# Reading a minibinder interface, one design at a time

The target is a helix-turn-helix domain-containing protein from Providencia: MKSNIDVSILISNELKKLREKTGLTTKEFSEIIKKKPQQLYRYEKGVNRIDIDTVIIYLRALDILPIDFFEEIDQKIELKKSNERFF

The starting design is a 92-residue minibinder: GIRLLTLDEAEALIKPYVKELEAFKKANGLDMVVDAKVIKRPKTGKALADIIILIPKDELEKHRGQLEAIVNRIPKTENYELAVDFMDPEEQ

Structure prediction before any mutation:
């Protein structure tokens, strides 16, 4: 992790932030995406590595285009790499 | 209308009970995680205190009465929302 960025965890953290902006609890959102609440919680905490199908389901429920989401992810990855090189 | 709690006020309201849950975890050596977050409901403007207690099912059943006694003392008022859920972290 310290020498490599864990992209799965980064994605899960960003999805959690987006869900929280909707004001829905983990339980409420899990019902929308038809996952068990425990399963969603594990994805959001990075305990289970999130699969791409679940990412797409998550984004669809948020009404977010995958291309816009992954542009943000890529920018965050590049920013983290830059901070490690400068510090 | 009633005056709604701010996010900070709702967080302060639940904090003693989250600390009680953490103390209970420590005192009993529980494999438990207390994850508390206060978020805003955009539609109503109400603060929502969302408390998730991750605990294996068998440990929950052993300690349910004491854990629920703590949870049931969290104030339930109209000026914020409270959601508390027990989850088994290993359940599929």
């Amino acid at each position: 992790m310290k020498s490599n960025i864990d992209v799965s965890i980064l994605i899960s953290n960003e999805l959690k932030k987006l869900r929280e902006k909707t004001g829905l609890t983990t339980k409420e959102f899990s019902e929308i995406i038809k996952k068990k609440p425990q399963q969603l919680y594990r994805y959001e905490k990075g305990v289970n590595r999130i699969d791409i199908d679940t990412v797409i389901i998550y984004l669809r429920a948020l009404d977010i285009l995958p291309i816009d989401f992954f542009e943000e992810i890529d920018q965050k990855i590049e920013l983290k790499k830059s901070n490690e090189r400068f510090f | 209308g009633i005056r709604l709690l701010t996010l900070d006020e709702a967080e302060a309201l639940i904090k003693p009970y989250v600390k009680e849950l953490e103390a209970f975890k420590k005192a009993n050596g529980l494999d438990m995680v207390v994850d508390a977050k206060v978020i805003k409901r955009p539609k109503t403007g109400k603060a929502l205190a969302d408390i998730i207690i991750l605990i294996p099912k068998d440990e929950l059943e052993k300690h349910r009465g004491q854990l629920e006694a703590i949870v049931n003392r969290i104030p339930k008022t109209e000026n914020y929302e409270l959601a508390v859920d027990f989850m088994d972290p290993e359940e599929q």

The site on the target includes helical residues R19 to T22, T26 to E28, P37, Q38, Y41 and R42, together with loop residues G23 to T25 and K36. The binder faces it with three strands and adjoining loops.

Every structure and outcome here is a computed prediction, untested by experiment. Each design is made from, and compared with, the best so far, called the reference.

## 1. R41N

Binder R41, on strand 1, forms a salt bridge with target E28 and a hydrogen bond to the backbone of target G23. What happens with asparagine in its place?

Result: Predicted binding is greatly reduced, and no reliable pose emerges. Short and uncharged, asparagine probably cannot reproduce either interaction.

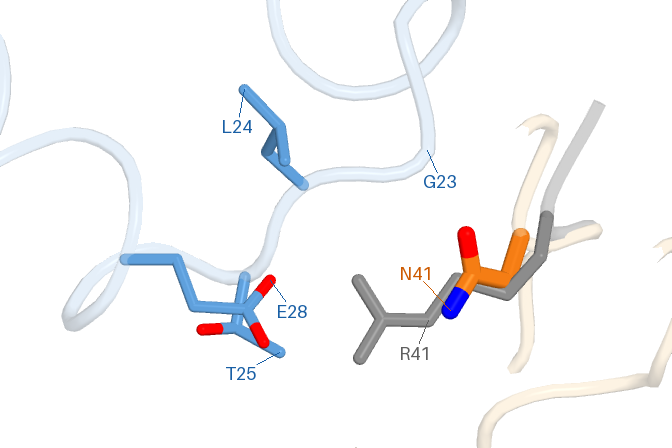
R41N overlaid on the reference pose near target G23 and E28, with the old side chain gray, the new one orange and target residues blue. Dashes in these pictures mark polar contacts in a single prediction; some don't hold up in repeat predictions, and the text doesn't count them.

## 2. L54Y

On strand 2, binder L54 rests against target Y41. How does a tyrosine fare here?

Result: The substitution is predicted to be deleterious, and the binder's placement becomes uncertain. The larger ring may crowd this spot, though there are no dependable contacts to confirm that.

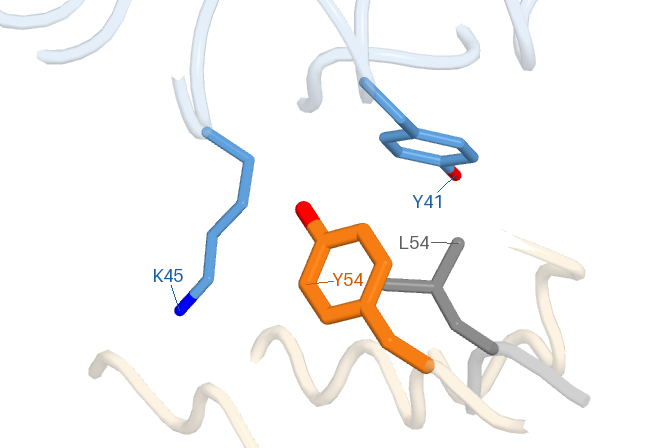
L54Y beside target Y41 and K45.

## 3. P42E

Binder P42 sits in a loop, against target T22. What does glutamate do there?

Result: Predicted binding is improved, and this design becomes the reference. E42 keeps the contact and adds a backbone-to-backbone hydrogen bond with target T22. Proline has no amide hydrogen and restricts the chain, so the gain may owe more to removing it than to adding a charge.

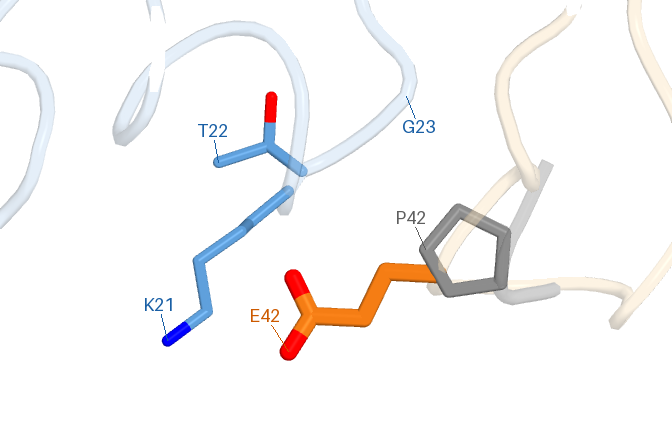
P42E with target K21, T22 and G23.

## 4. I39R

Binder I39, on strand 1, lies against target E20 and G23. With that glutamate nearby, what should we expect from arginine?

Result: The change is computed to be unfavorable. R39 still touches target E20 and hydrogen-bonds to the target's L24 backbone, but it approaches the positive target R19. Binder E42 also loses its new hydrogen bond. Charge repulsion and disturbed neighbors probably outweigh the gain.

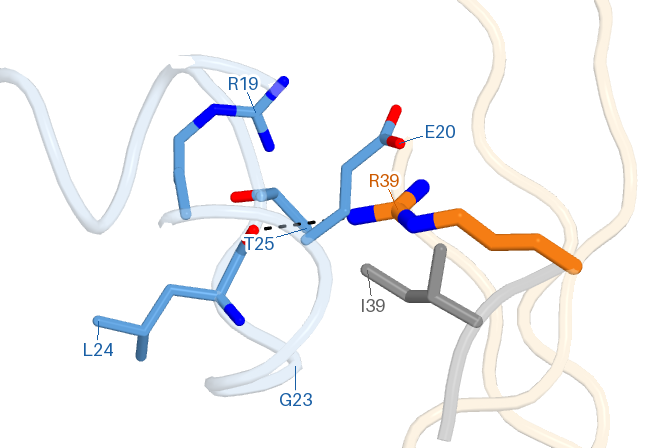
I39R among target R19, E20, G23 and L24.

## 5. D85A

On strand 3, binder D85 lies against target K27 and forms a salt bridge with it. What follows from trimming it to alanine?

Result: Predicted binding is reduced. A85 hardly reaches the lysine, and the missing charge pair is the likely cost.

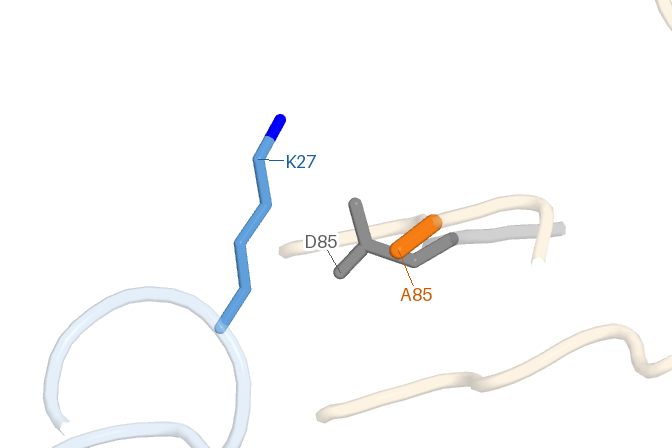
D85A opposite target K27.

## 6. I39L

Binder I39 again starts against target E20 and G23. How does its isomer, leucine, compare?

Result: The substitution is predicted to be strongly beneficial, giving a new reference that carries E42 and L39. Leucine touches the same target residues, while binder E91 stops packing against target Q38. These contacts do not explain so large a gain; leucine's different branching may simply fit the surface better.

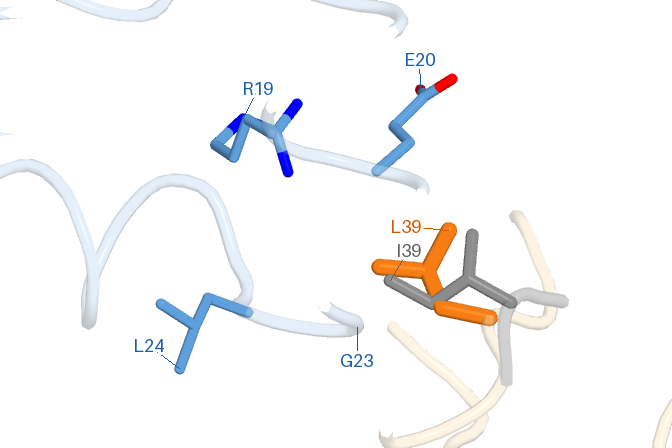
I39L near target E20 and G23.

## 7. D35S, L39I, R41K and E91Q

Binder D35, on strand 1, hydrogen-bonds to target Y41 and pairs with K45. Binder L39 covers target E20 and G23, binder R41 holds target G23 and E28, and the binder's loop residue E91 hydrogen-bonds to target Q38 and R42. What do these fairly conservative substitutions do together?

Result: Predicted binding is reduced, and the pose changes. Binder S35 now meets target Q38 and R42, binder I39 meets target V47, and binder Q91 bonds to target T26. Binder K41 finds no lasting partner. Reversing the leucine gain plausibly contributes, but the individual effects cannot be separated.

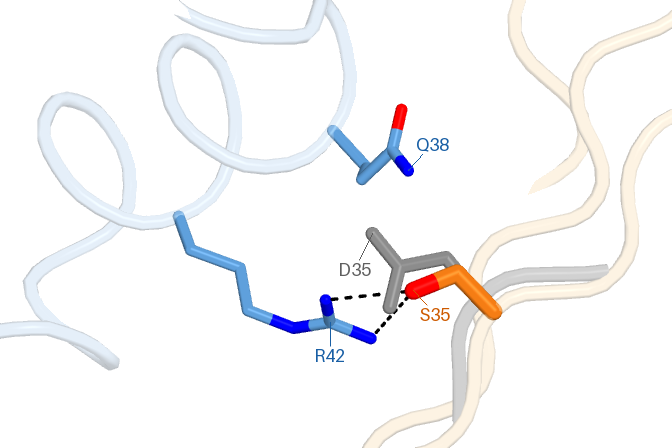
D35S near target Q38 and R42, with the earlier binder overlaid.

## 8. D35L, R41L, I52A and E91D

Binder D35, R41 and E91 make the polar contacts just described, and binder I52, on strand 2, leans on target Y41. What comes of two leucines, an alanine and a shorter acid?

Result: The set is computed to be highly unfavorable, with no trustworthy pose. Leucines cannot form salt bridges, and alanine offers less packing surface. Losing binder R41 may matter, as in design 1, but no single substitution can be blamed.

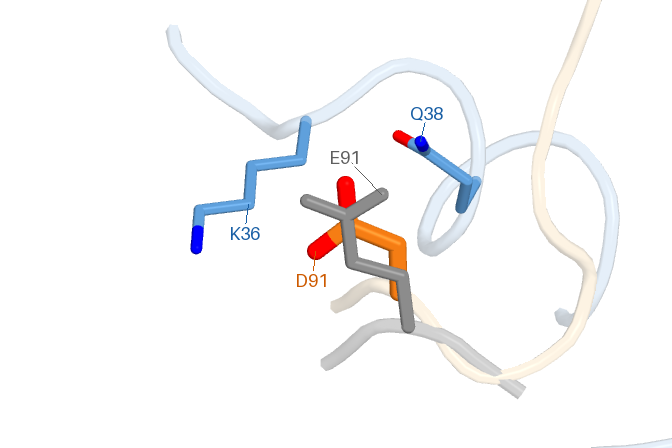
E91D overlaid on the reference pose near target K36 and Q38.

## 9. K40E

Binder K40, on strand 1, only grazes target E20 through G23. What does reversing its charge do?

Result: Predicted binding is essentially unchanged, so the reference keeps K40. Glutamate likewise just brushes target K21 through G23, and binder E91 regains its packing with target Q38. This side chain seems too peripheral for its charge to matter much.

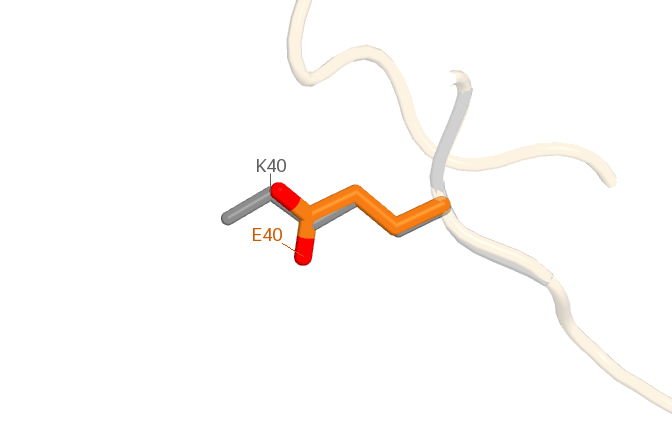
Close-up of K40E on the binder.

## 10. A83L

Binder A83, on strand 3, makes only glancing contact with target T25. How does the larger leucine do?

Result: It is predicted to be deleterious. L83 merely skims target T25 and E28, although binder E91 again packs against target Q38. The contacts offer no clear cause; perhaps the extra nonpolar bulk suits this polar patch poorly.

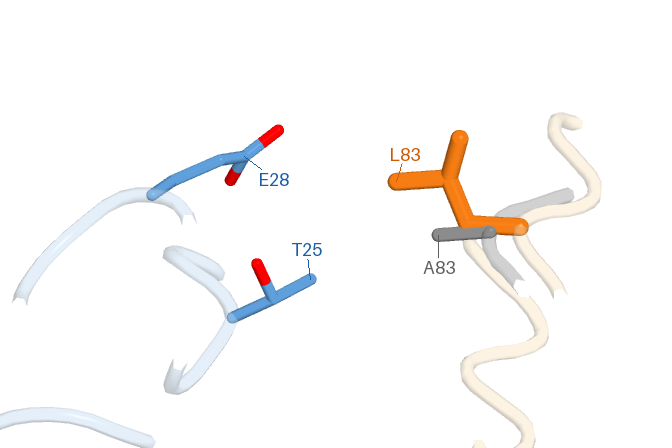
A83L near target T25 and E28.

## 11. D85I

Binder D85 still pairs with target K27. What if isoleucine, a branched hydrophobic residue, takes its place?

Result: Predicted binding is sharply reduced, and the model cannot place the binder with confidence. Like alanine, isoleucine removes the salt bridge, and its bulk beside the charged lysine may add a further penalty.

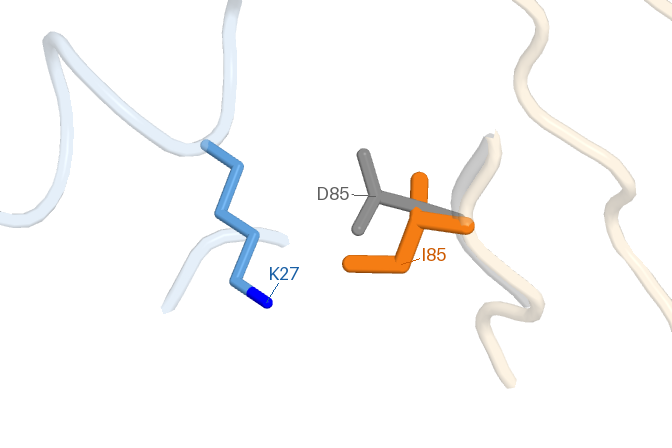
D85I overlaid on the reference pose beside target K27.

## 12. K37T, L48V, L54P and M87F

Binder K37, on strand 1, pairs with target E20 but lies near the like-charged target K16. On strand 2, binder L48 touches target T25 and binder L54 touches target Y41. Binder M87, on strand 3, covers target P37 and Q38. How do three smaller residues and an aromatic ring combine?

Result: Together they are computed to be favorable, and all four join the reference. Binder F87 spans target P37, Q38 and Y41, and binder P54 keeps contact with that tyrosine. Binder T37 and V48 barely reach the target. Binder D50 gains hydrogen bonds to target T26, which binder I52 now touches too, while binder D35 lets go of target Y41 and K45.

Broader ring packing, relief of repulsion and a closer fit at target T26 could all contribute, but none is isolated.

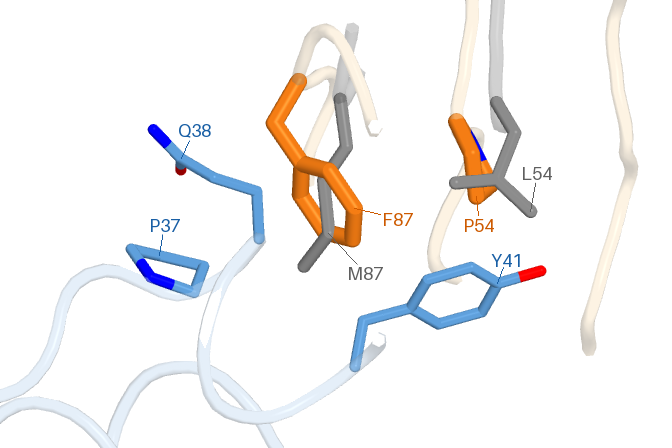
M87F and L54P around target P37, Q38 and Y41.

## 13. F87R

Binder F87 lies across target P37, Q38 and Y41. What does a long, positive side chain do there?

Result: The substitution is predicted to be strongly deleterious. R87 still touches target P37 and Y41, and binder D88 gains a backbone hydrogen bond to target Q38. However, binder P54 leaves the tyrosine, and binder D85 loses its salt bridge to target K27. A flexible, charged group probably seats poorly on this patch and unsettles its neighbors.

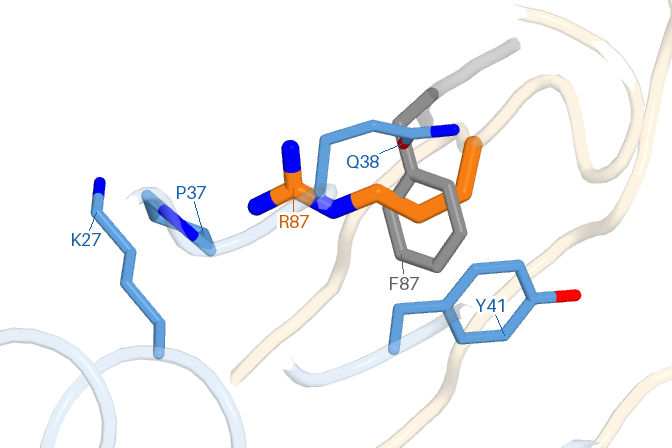
F87R near target K27, P37, Q38 and Y41, with the earlier binder overlaid.

## 14. L39Y, D50N, D88N and P89R

Binder L39 covers target E20 and G23, and binder D50, on strand 2, touches target T25 and bonds to T26. In a binder loop, D88 grazes target Q38, while P89 touches target Y41 and makes a backbone hydrogen bond to target R42. What is the combined effect of replacing them?

Result: Predicted binding is reduced by a wide margin. Binder Y39 hydrogen-bonds to target R19 and L24, binder N88 bonds to target R42, and binder D35 recovers its contacts. Yet binder N50 loses the bond to the target's T26 backbone, binder R89 has no stable contact, and binder R41 and Q92 lose their bonds to target G23 and K36, respectively. The new interactions apparently fail to repay these losses, though the responsible substitution is unknown.

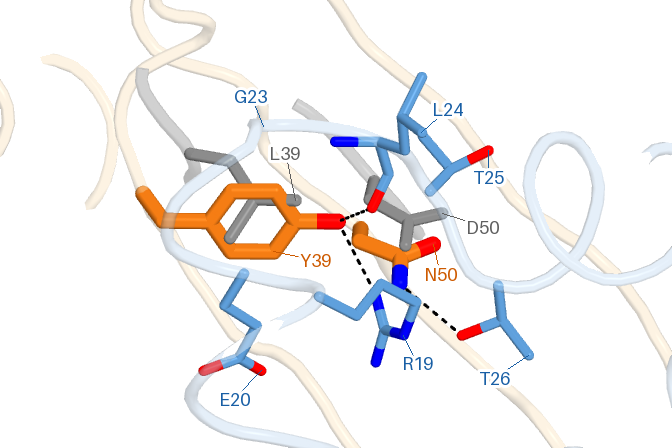
L39Y and D50N along target R19, E20 and G23 through T26.

## 15. F87W

We return to binder F87, over target P37, Q38 and Y41. How does the larger ring system of tryptophan compare?

Result: Predicted binding is reduced. W87 touches target Q38, Y41, R42 and K45 but leaves P37. Binder D35 regains its salt bridge, while binder D85 and P89 stop packing against target K27 and Y41, respectively. The indole may be too large to sit where phenylalanine does.

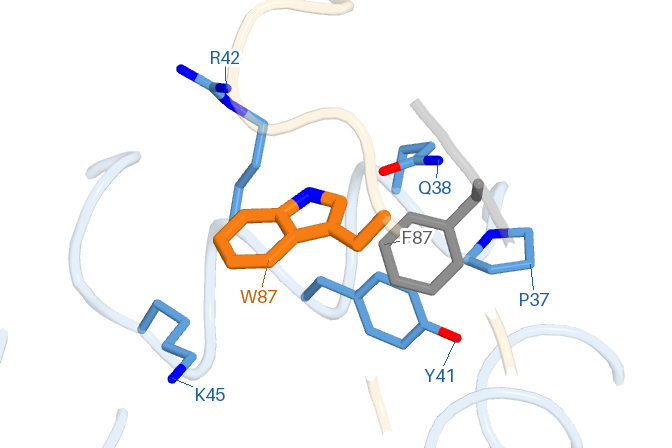
W87 replacing F87 among target P37, Q38, Y41, R42 and K45.

## 16. L39Q, K40G, R41T and D50S

Binder L39, K40 and R41 line the target's stretch from E20 to G23, with the arginine also reaching target E28. Binder D50 holds target T25 and T26. What happens with glutamine, glycine, threonine and serine?

Result: The combination is computed to be very unfavorable, and the binder adopts another pose. Binder Q39 only brushes target V47 and N48, binder G40 and T41 make no consistent contact, and binder S50 forms a backbone hydrogen bond to target R42. Removing several anchors at once probably releases the original arrangement.

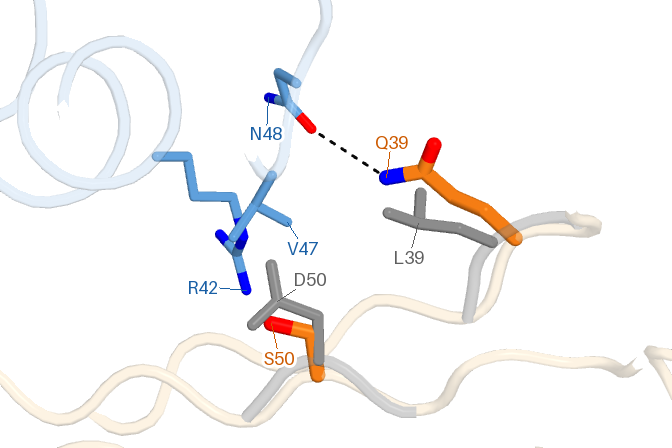
D50S and L39Q near target R42, V47 and N48, with the earlier binder overlaid.

## What this target wants

The best overall is design 12, which carries K37T, I39L, P42E, L48V, L54P and M87F: GIRLLTLDEAEALIKPYVKELEAFKKANGLDMVVDATVLKREKTGKAVADIIIPIPKDELEKHRGQLEAIVNRIPKTENYELAVDFFDPEEQ

Its interface is modelled with confidence, and its predicted binding is much improved over the start.

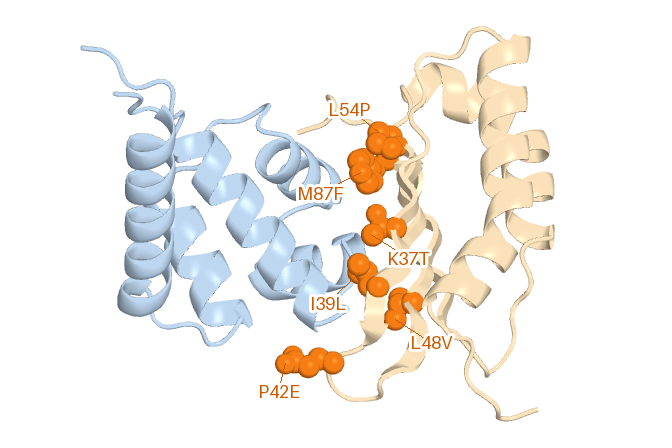
The final complex, with the target pale blue, the binder pale orange and side chains that differ from the start as orange spheres.

The predictions favor charged anchors at the binder's positions 41 and 85: arginine facing target E28 and the G23 backbone, and aspartate facing target K27. Between the target's first contact helix and the following loop, they favor binder L39 against E20 and G23, and binder E42, rather than proline, bonding through its backbone to T22.

Over target P37, Q38 and Y41, the predictions prefer phenylalanine at binder position 87 to arginine or tryptophan. Binder I52 and P54 also pack against that tyrosine, and binder D50 hydrogen-bonds to target T26, though their separate contributions are untested. Binder position 40 tolerates either charge.

The predictions argue against removing either charged anchor, placing a positive charge near target R19, or enlarging binder positions 54 and 83 to tyrosine and leucine, respectively. They tend to favor side chains that fit while leaving neighboring contacts intact.